Client: My target is the N-terminal catalytic domain of a bacterial Mur ligase-type protein, and I have a 63-residue minibinder for it.

Target sequence: MFGKTEHIHFVGIGGIGMSGLAIILRNIKFKVSGTDIQRSEITRGLEKMGIKITYCHGKENISGADVVVFSTAIKQDNPEVAEARRINIPVIHRGELLAELTRMKIAICVSGTHGKTTSAPEIFSFPWQ

Starting binder: QSEEEELLEILDSFIRFIREAMPKSKDGREKFEKLLNAFKKALKEGDYEKALEIIIEFLEQFP

Folding the sequences together gives this model.
């Protein structure tokens, strides 16, 4: 799924779960876009991070996407999901995305952080409340 | 920039985003505090794989 994937589009991006996944993927350098019918603090936060958000579902919103991700709340006849299927863009449930991210993270952790004992002072020094 | 530093930046950005995204209710603040405490503990132990698992399990709770 992630081998040649560059652009991931989220249908219903404004939930805490969906938006959290979107941020992680954007931070590991995927292009991320999404649609949600409700403007919120969440969608505004995503826009501030450079994620394109459209506030009306439409089949043109998936232009350029390599994968479309939806959550259980999205209806089967959603025009973005239906169009992705029509033009053979993979459509996956967010659960499948979570599973794929876990597989990719395990590979990153084994190659990058294995055997290290030094703490990461930047995260410990942030004023997390 | 090392892979470890890059991972920590990803995780830090995520935590900052979730702090603002969570409901401001008592329940929302408690859920965020549990996430943050578990996350900090994993990082203090140098267990970055566990820190990522904590985040994924957290996200599974929400739409």
């Amino acid at each position: 799924m992630f081998g040649k994937t560059e652009h991931i589009h989220f249908v219903g991006i404004g939930g805490i779960g969906m938006s959290g996944l979107a941020i992680i993927l954007r931070n590991i350098k995927f292009k991320v876009s999404g649609t949600d019918i409700q403007r919120s603090e969440i969608t505004r936060g995503l826009e501030k991070m450079g994620i394109k958000i459209t506030y009306c579902h439409g089949k043109e919103n998936i232009s350029g996407a390599d994968v479309v991700v939806f959550s259980t709340a999205i209806k089967q006849d959603n025009p973005e999901v239906a169009e992705a299927r029509r033009i053979n863009i993979p459509v996956i449930h967010r659960g499948e995305l979570l599973a794929e991210l876990t597989r990719m993270k395990i590979a990153i952790c084994v190659s990058g952080t294995h055997g290290k004992t030094t703490s990461a002072p930047e995260i410990f020094s942030f004023p997390w409340q | 920039q090392s892979e470890e530093e890059e991972l920590l930046e990803i995780l830090d950005s995520f935590i900052r985003f979730i702090r603002e995204a969570m409901p401001k209710s008592k329940d929302g603040r408690e859920k965020f505090e549990k996430l943050l405490n578990a996350f900090k503990k994993a990082l203090k132990e140098g267990d970055y794989e566990k820190a990522l698992e904590i985040i994924i399990e957290f996200l599974e709770q929400f739409p």

What is the site like?

Consultant: It is largely hydrophobic. The binder's first helix lies along target G20, I23 and I24, reaching I42. Its third helix meets target L98 and K105, and its C-terminal backbone hydrogen-bonds to target R94 and I16 through M18. Target I123 to Q129 touches the first and second helices. All structures and binding effects here are computed, not measured. We compare each variant with the template, the best design so far.

Client: How would the binder substitutions E to R at position 6 and L to M at position 52 change engagement with the target?

Consultant: They strengthen predicted engagement, and both enter the template. Position 6, in helix 1, has no steady contact either way. M52, in helix 3, rests against target K105 as leucine does. Some contacts with the target's tail disappear, so the interface doesn't explain the gain.

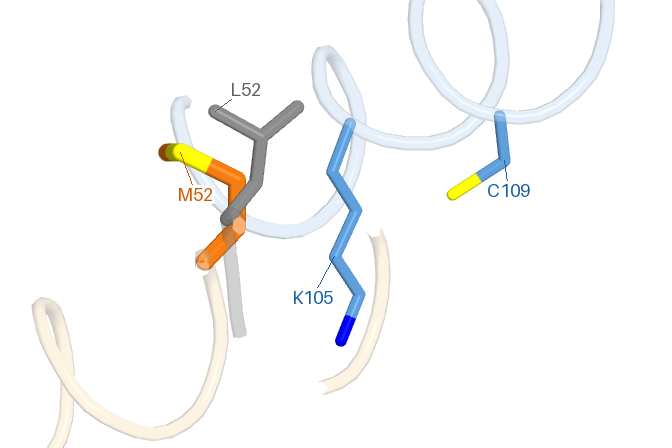
L to M at position 52 beside target K105 and C109, with the old side chain gray, the new one orange and target residues blue. Only one of the repeated predictions is pictured each time, with dashes for its possible hydrogen bonds; the text counts only contacts that most of the models share.

Client: Is a variant with I to V at position 15, R to K at 19, A to F at 21 and L to Y at 36 a stronger binder?

Consultant: No, it is predicted to be much weaker. Only position 21 has steady contacts: alanine touches target I42, whereas phenylalanine meets I23 and G45. The binder shifts, and its F14 loses target I24. The bulky ring may force that movement, though the other substitutions could contribute.

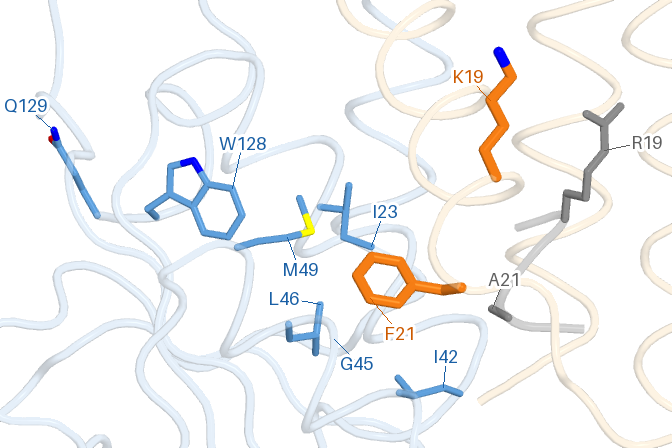
A to F at position 21 and R to K at 19, with target I23, I42, G45 and W128.

Client: Rate D to E at position 12, R to Q at 19, E to K at 49 and L to E at 59 for affinity.

Consultant: Strongly negative in the prediction, with no reliable placement. In the template, binder L59 nestles against target G17, G20 and L21, where a charge would probably be costly. Lysine at 49 might also repel target K105, which the glutamate touches. Positions 12 and 19 have no steady contacts to lose.

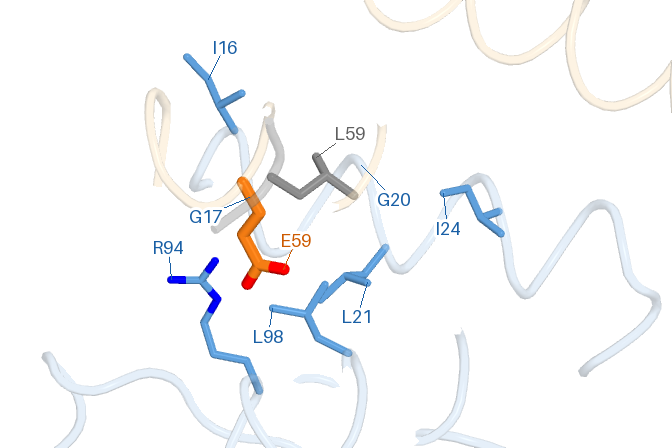
L to E at position 59, laid onto the earlier pose, with target G17, G20, L21 and R94.

Client: True or false: I to S at position 18 with F to M at 62 would outperform the template.

Consultant: False, it is expected to underperform badly, and its position is uncertain. Binder I18 only grazes target I16 and G20, but serine could weaken the binder's own hydrophobic packing. Binder F62, in the terminal loop, covers target I16. This pair alone can't tell us which substitution matters.

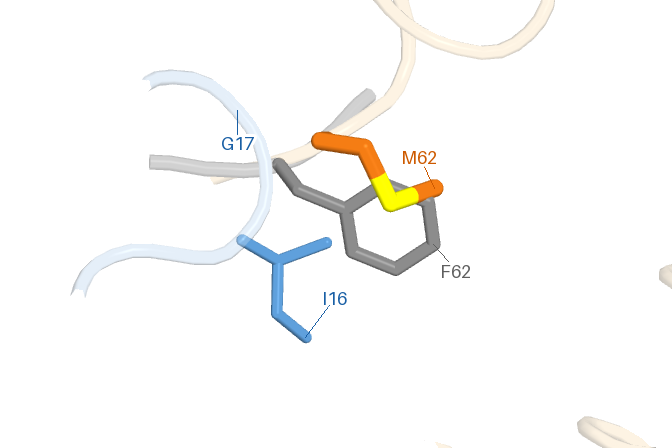
F to M at position 62, with target I16 and G17.

Client: Does I to S at position 18 with E to L at 53 make a better binder?

Consultant: No, a far worse one by prediction, again without a dependable pose. Leucine cannot make the salt bridge that binder E53 forms with target K105. Serine 18 is common to this variant and the previous one, making it a suspect.

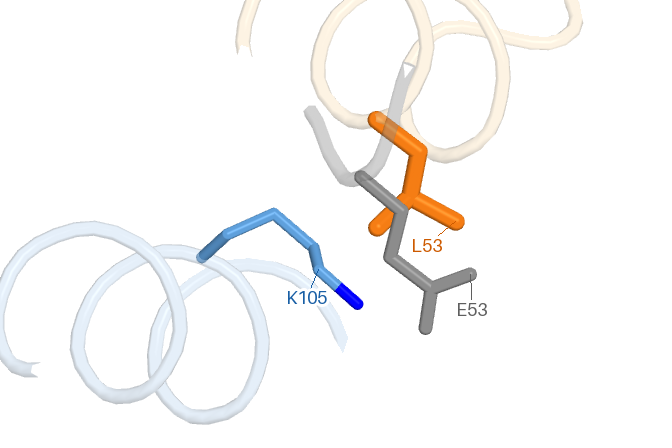
E to L at position 53, with target K105.

Client: With L to N at position 7, L to D at 8, Y to E at 48 and E to D at 60, does the binder retain less affinity?

Consultant: Yes, much less is predicted, and no clear binding mode emerges. In the template, binder L7 touches target I108, L8 has no steady partner, Y48 brushes C109 and E60 leans on L98. Making both leucines polar plausibly undermines the helical bundle as well as that I108 contact.

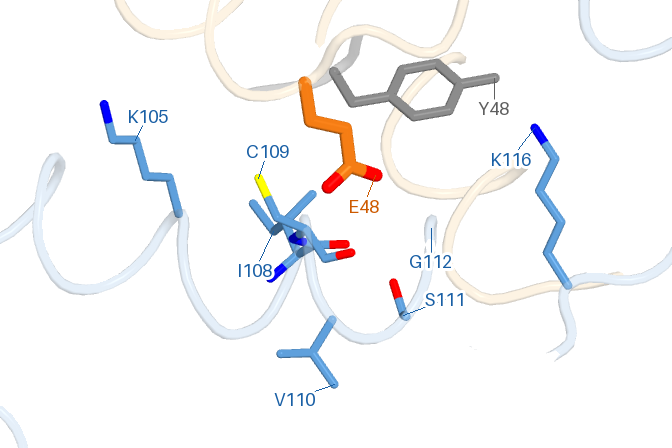
Y to E at position 48, laid onto the earlier pose, with target K105, I108 and C109.

Client: How would F to V at position 14 and A to N at 21 affect engagement?

Consultant: Predicted engagement is about unchanged, so the template stays. Valine keeps target I24 but loses G20, while asparagine touches I42 as alanine does. The pose shifts, and binder F17 trades target G45 and L46 for G20 and I42, perhaps making up for the missing ring.

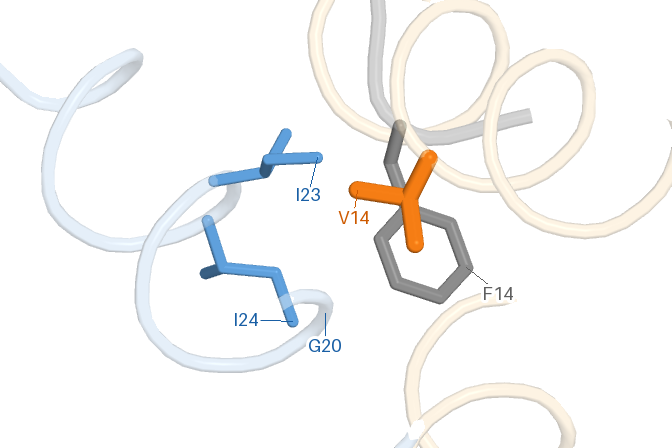
F to V at position 14, with target G20, I23 and I24.

Client: Is the binder stronger with E to Q at position 4 and R to Y at 19?

Consultant: No, it is modelled as far weaker. Neither original residue has a steady contact. Q4 now skims target K116, T117 and S119, and Y19 lies against F126, P127 and W128. But the binder moves, losing its S13 hydrogen bond to target N27 and its I56 contact with T102. New contacts at the tail may not repay those losses.

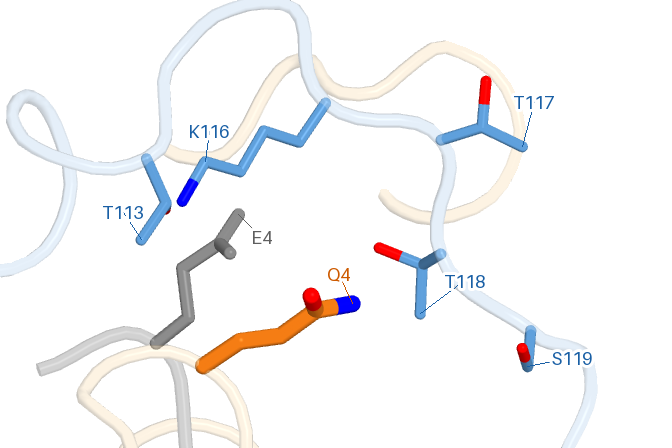
E to Q at position 4, with the old binder laid onto the new pose, near target K116, T117 and S119.

Client: How do you rate E to T at position 4 with F to E at 17?

Consultant: Most likely very negative for predicted affinity, and the binder can't be placed with confidence. E4 has no steady partner, but binder F17 sits among target S19, I23, G45 and L46. Putting a carboxylate in that mostly nonpolar hollow is the likelier cause.

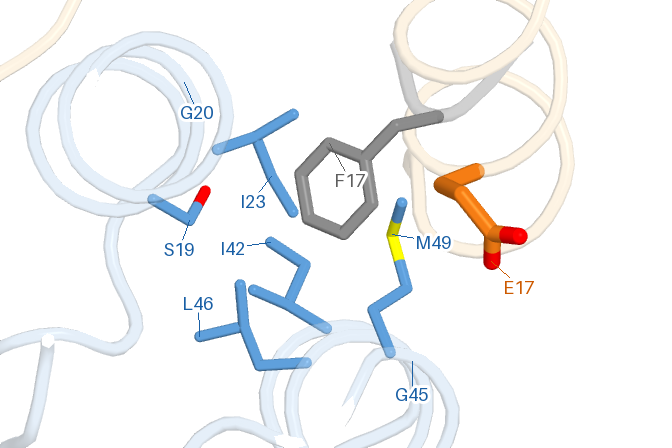
F to E at position 17, laid onto the earlier pose, with target S19, I23, G45 and L46.

Client: True or false: F to V at position 14, A to N at 21, I to L at 56 and F to M at 62 would together beat the template.

Consultant: True, according to the prediction, and all four enter the template. V14 and N21 behave as before, with binder F17 again moving onto target G20 and I42. Position 56 exchanges target T102 for L98 while keeping L101. M62 preserves the I16 contact and the backbone hydrogen bond to R94. Since the first two substitutions alone tie, the gain seems to need L56, M62 or both, perhaps through a better hydrophobic fit.

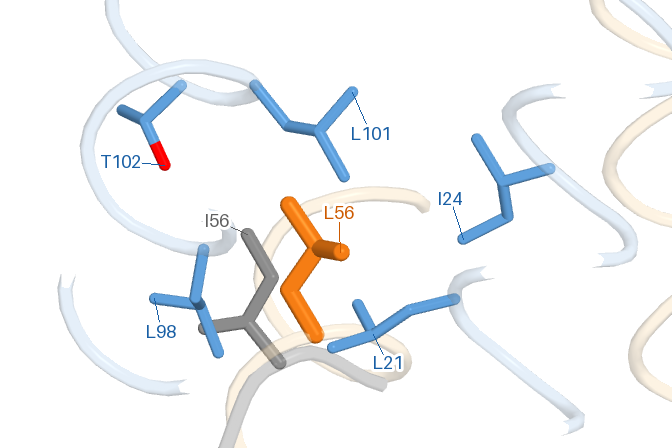
I to L at position 56, with target L98, L101 and T102.

Client: Do S to Y at position 2 and E to Q at 4 improve the binder?

Consultant: No, it is predicted to be worse. Tyrosine gains a glancing contact with target S111, and glutamine loses one with T113. The pose shifts and binder L43 leaves target F124, which may matter more than either light touch.

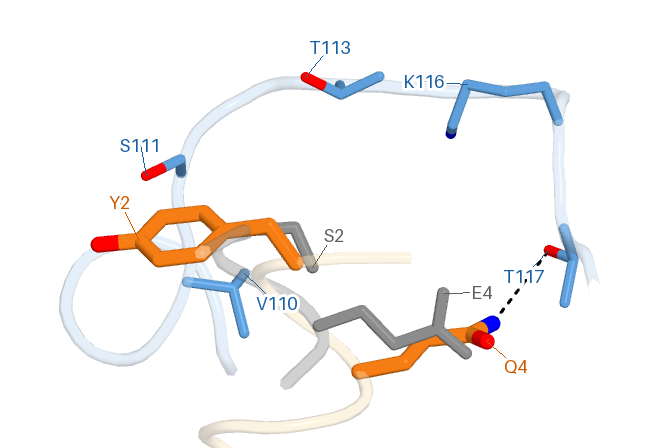
S to Y at position 2 and E to Q at 4, with target S111 and T113.

Client: Does a variant with E to R at position 4, F to Q at 17, K to V at 40 and E to K at 49 retain less affinity?

Consultant: Yes, its computed affinity is far lower. Where binder F17 spans target S19, G20, I23 and I42, glutamine holds only I23. Position 40 loses target F124, position 4 loses its brush with T113, and 49 has no steady contact either way. The missing aromatic surface is a plausible main cause.

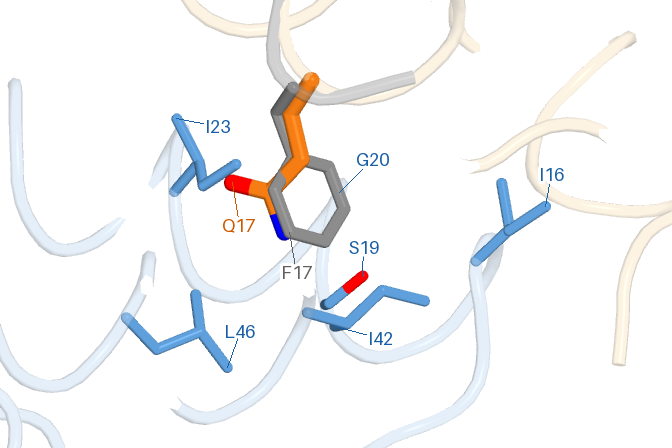
F to Q at position 17, with target S19, G20, I23 and I42.

Client: What would E to A at position 3 and L to Y at 36 do to engagement?

Consultant: They leave modelled engagement about the same, and aren't kept. Position 3 lets go of target V110 and position 36 of W128, while binder S13 regains its hydrogen bond to target N27. Those lost contacts appear dispensable, or else the bond offsets them.

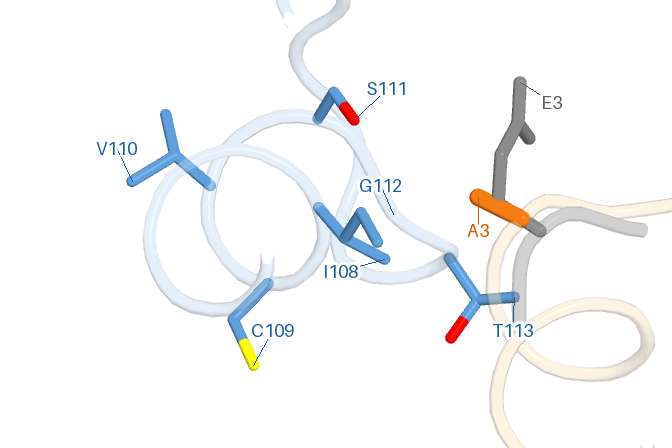
E to A at position 3, with target V110 and its neighbours.

Client: Is the variant with L to I at position 8, F to M at 32, Y to Q at 48 and L to I at 56 stronger?

Consultant: No, it is expected to bind much more weakly. Position 8 loses target I123, position 32 stops grazing W128, and 48 trades a faint touch on A120 for one on K105. Isoleucine 56 still meets L98 and L101. As the pose shifts, binder I10 and L43 also lose target I28 and F124, suggesting a general loosening of hydrophobic packing.

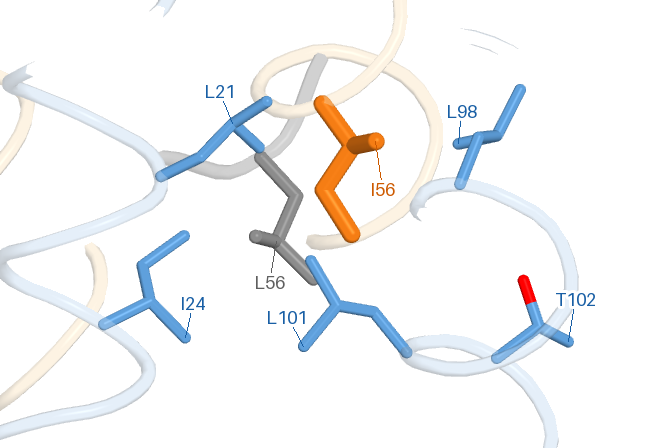
L to I at position 56, with target L98 and L101.

Client: Rate F to L at position 17, M to L at 22, K to Q at 44 and L to A at 56.

Consultant: Sharply negative for predicted affinity, with no trustworthy pose. In the template, M22 just reaches target I16 and K44 has no steady contact. The other substitutions shrink the side chains covering target I23 and I42, and L98 and L101, probably leaving both patches underfilled.

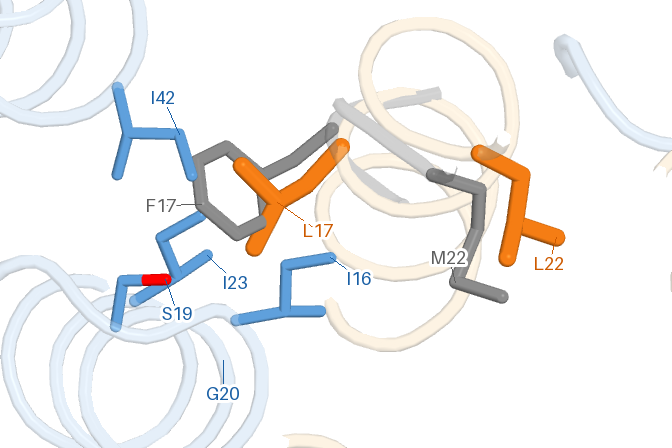
F to L at position 17 and M to L at 22, with target I16, I23 and I42.

Client: True or false: E to D at position 3 with F to Y at 39 would outperform the template.

Consultant: False, the prediction is roughly a tie, so the template stands. Aspartate keeps target V110, while tyrosine loses W128. The pose shifts, and binder I10 and L43 lose contacts too. The contacts don't explain why this costs so little.

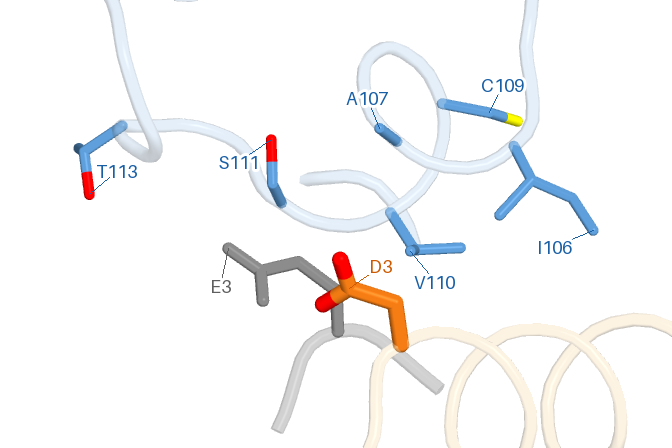
E to D at position 3, with target C109, V110 and S111.

Client: Do L to A at position 7, I to L at 15, R to E at 19 and L to T at 59 make a better binder?

Consultant: No, a much worse one is predicted, and its placement is unresolved. In the template, L7 has no steady contact, I15 and R19 rest on target W128, and R19 hydrogen-bonds to the P127 backbone, a donor role glutamate can't fill. Binder L59 covers target I16, G17 and G20, which the smaller, polar threonine probably does poorly.

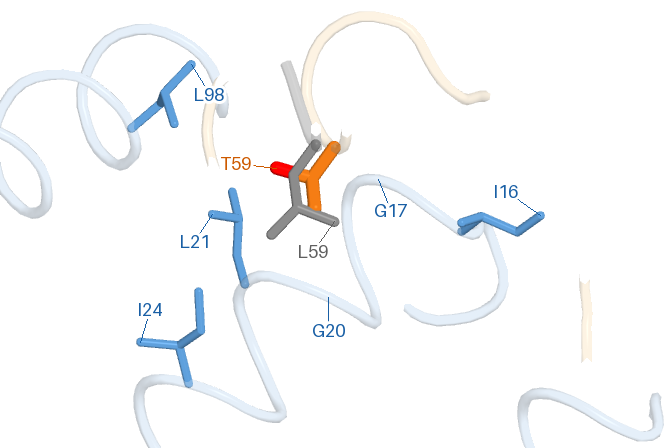
L to T at position 59, laid onto the earlier pose, with target I16, G17 and G20.

Client: Which design is best overall?

Consultant: The template carrying R6, V14, N21, M52, L56 and M62. It is predicted to bind better than the start, with a confidently modelled interface.

Final binder: QSEEERLLEILDSVIRFIRENMPKSKDGREKFEKLLNAFKKALKEGDYEKAMEIILEFLEQMP

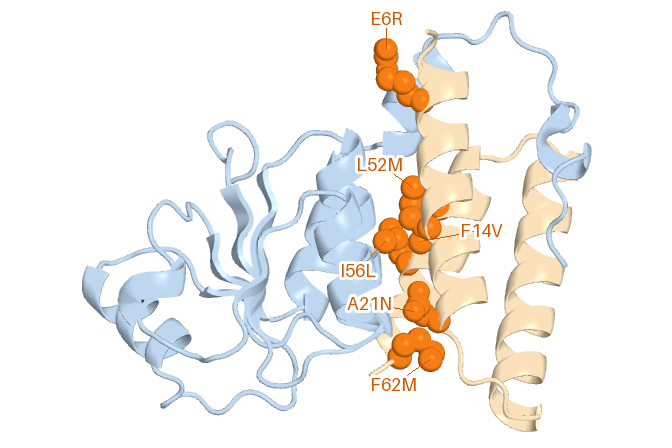
The final complex, with the target pale blue, the binder pale orange and side chains that differ from the start as orange spheres.

Client: So what does this target want from a binder?

Consultant: The predictions favor hydrophobic coverage of the helix running through target G17 and G20, where glycines leave room for binder side chains. That means phenylalanine at binder position 17, leucine at 59 and methionine or phenylalanine at 62, with the terminal backbone hydrogen-bonded to target R94, I16 and G17. Leucine at 56 suits target L98 and L101, and valine at 14 suffices for I24 alongside N21. Binder I15 and R19 hold target W128, while positions 3, 36 and 39 look more tolerant.

They disfavor smaller or polar residues at 17 and 59, serine at 18, alanine at 56, a bulky ring at 21 and replacing R19. Each of those substitutions comes with others, so every individual verdict remains an inference.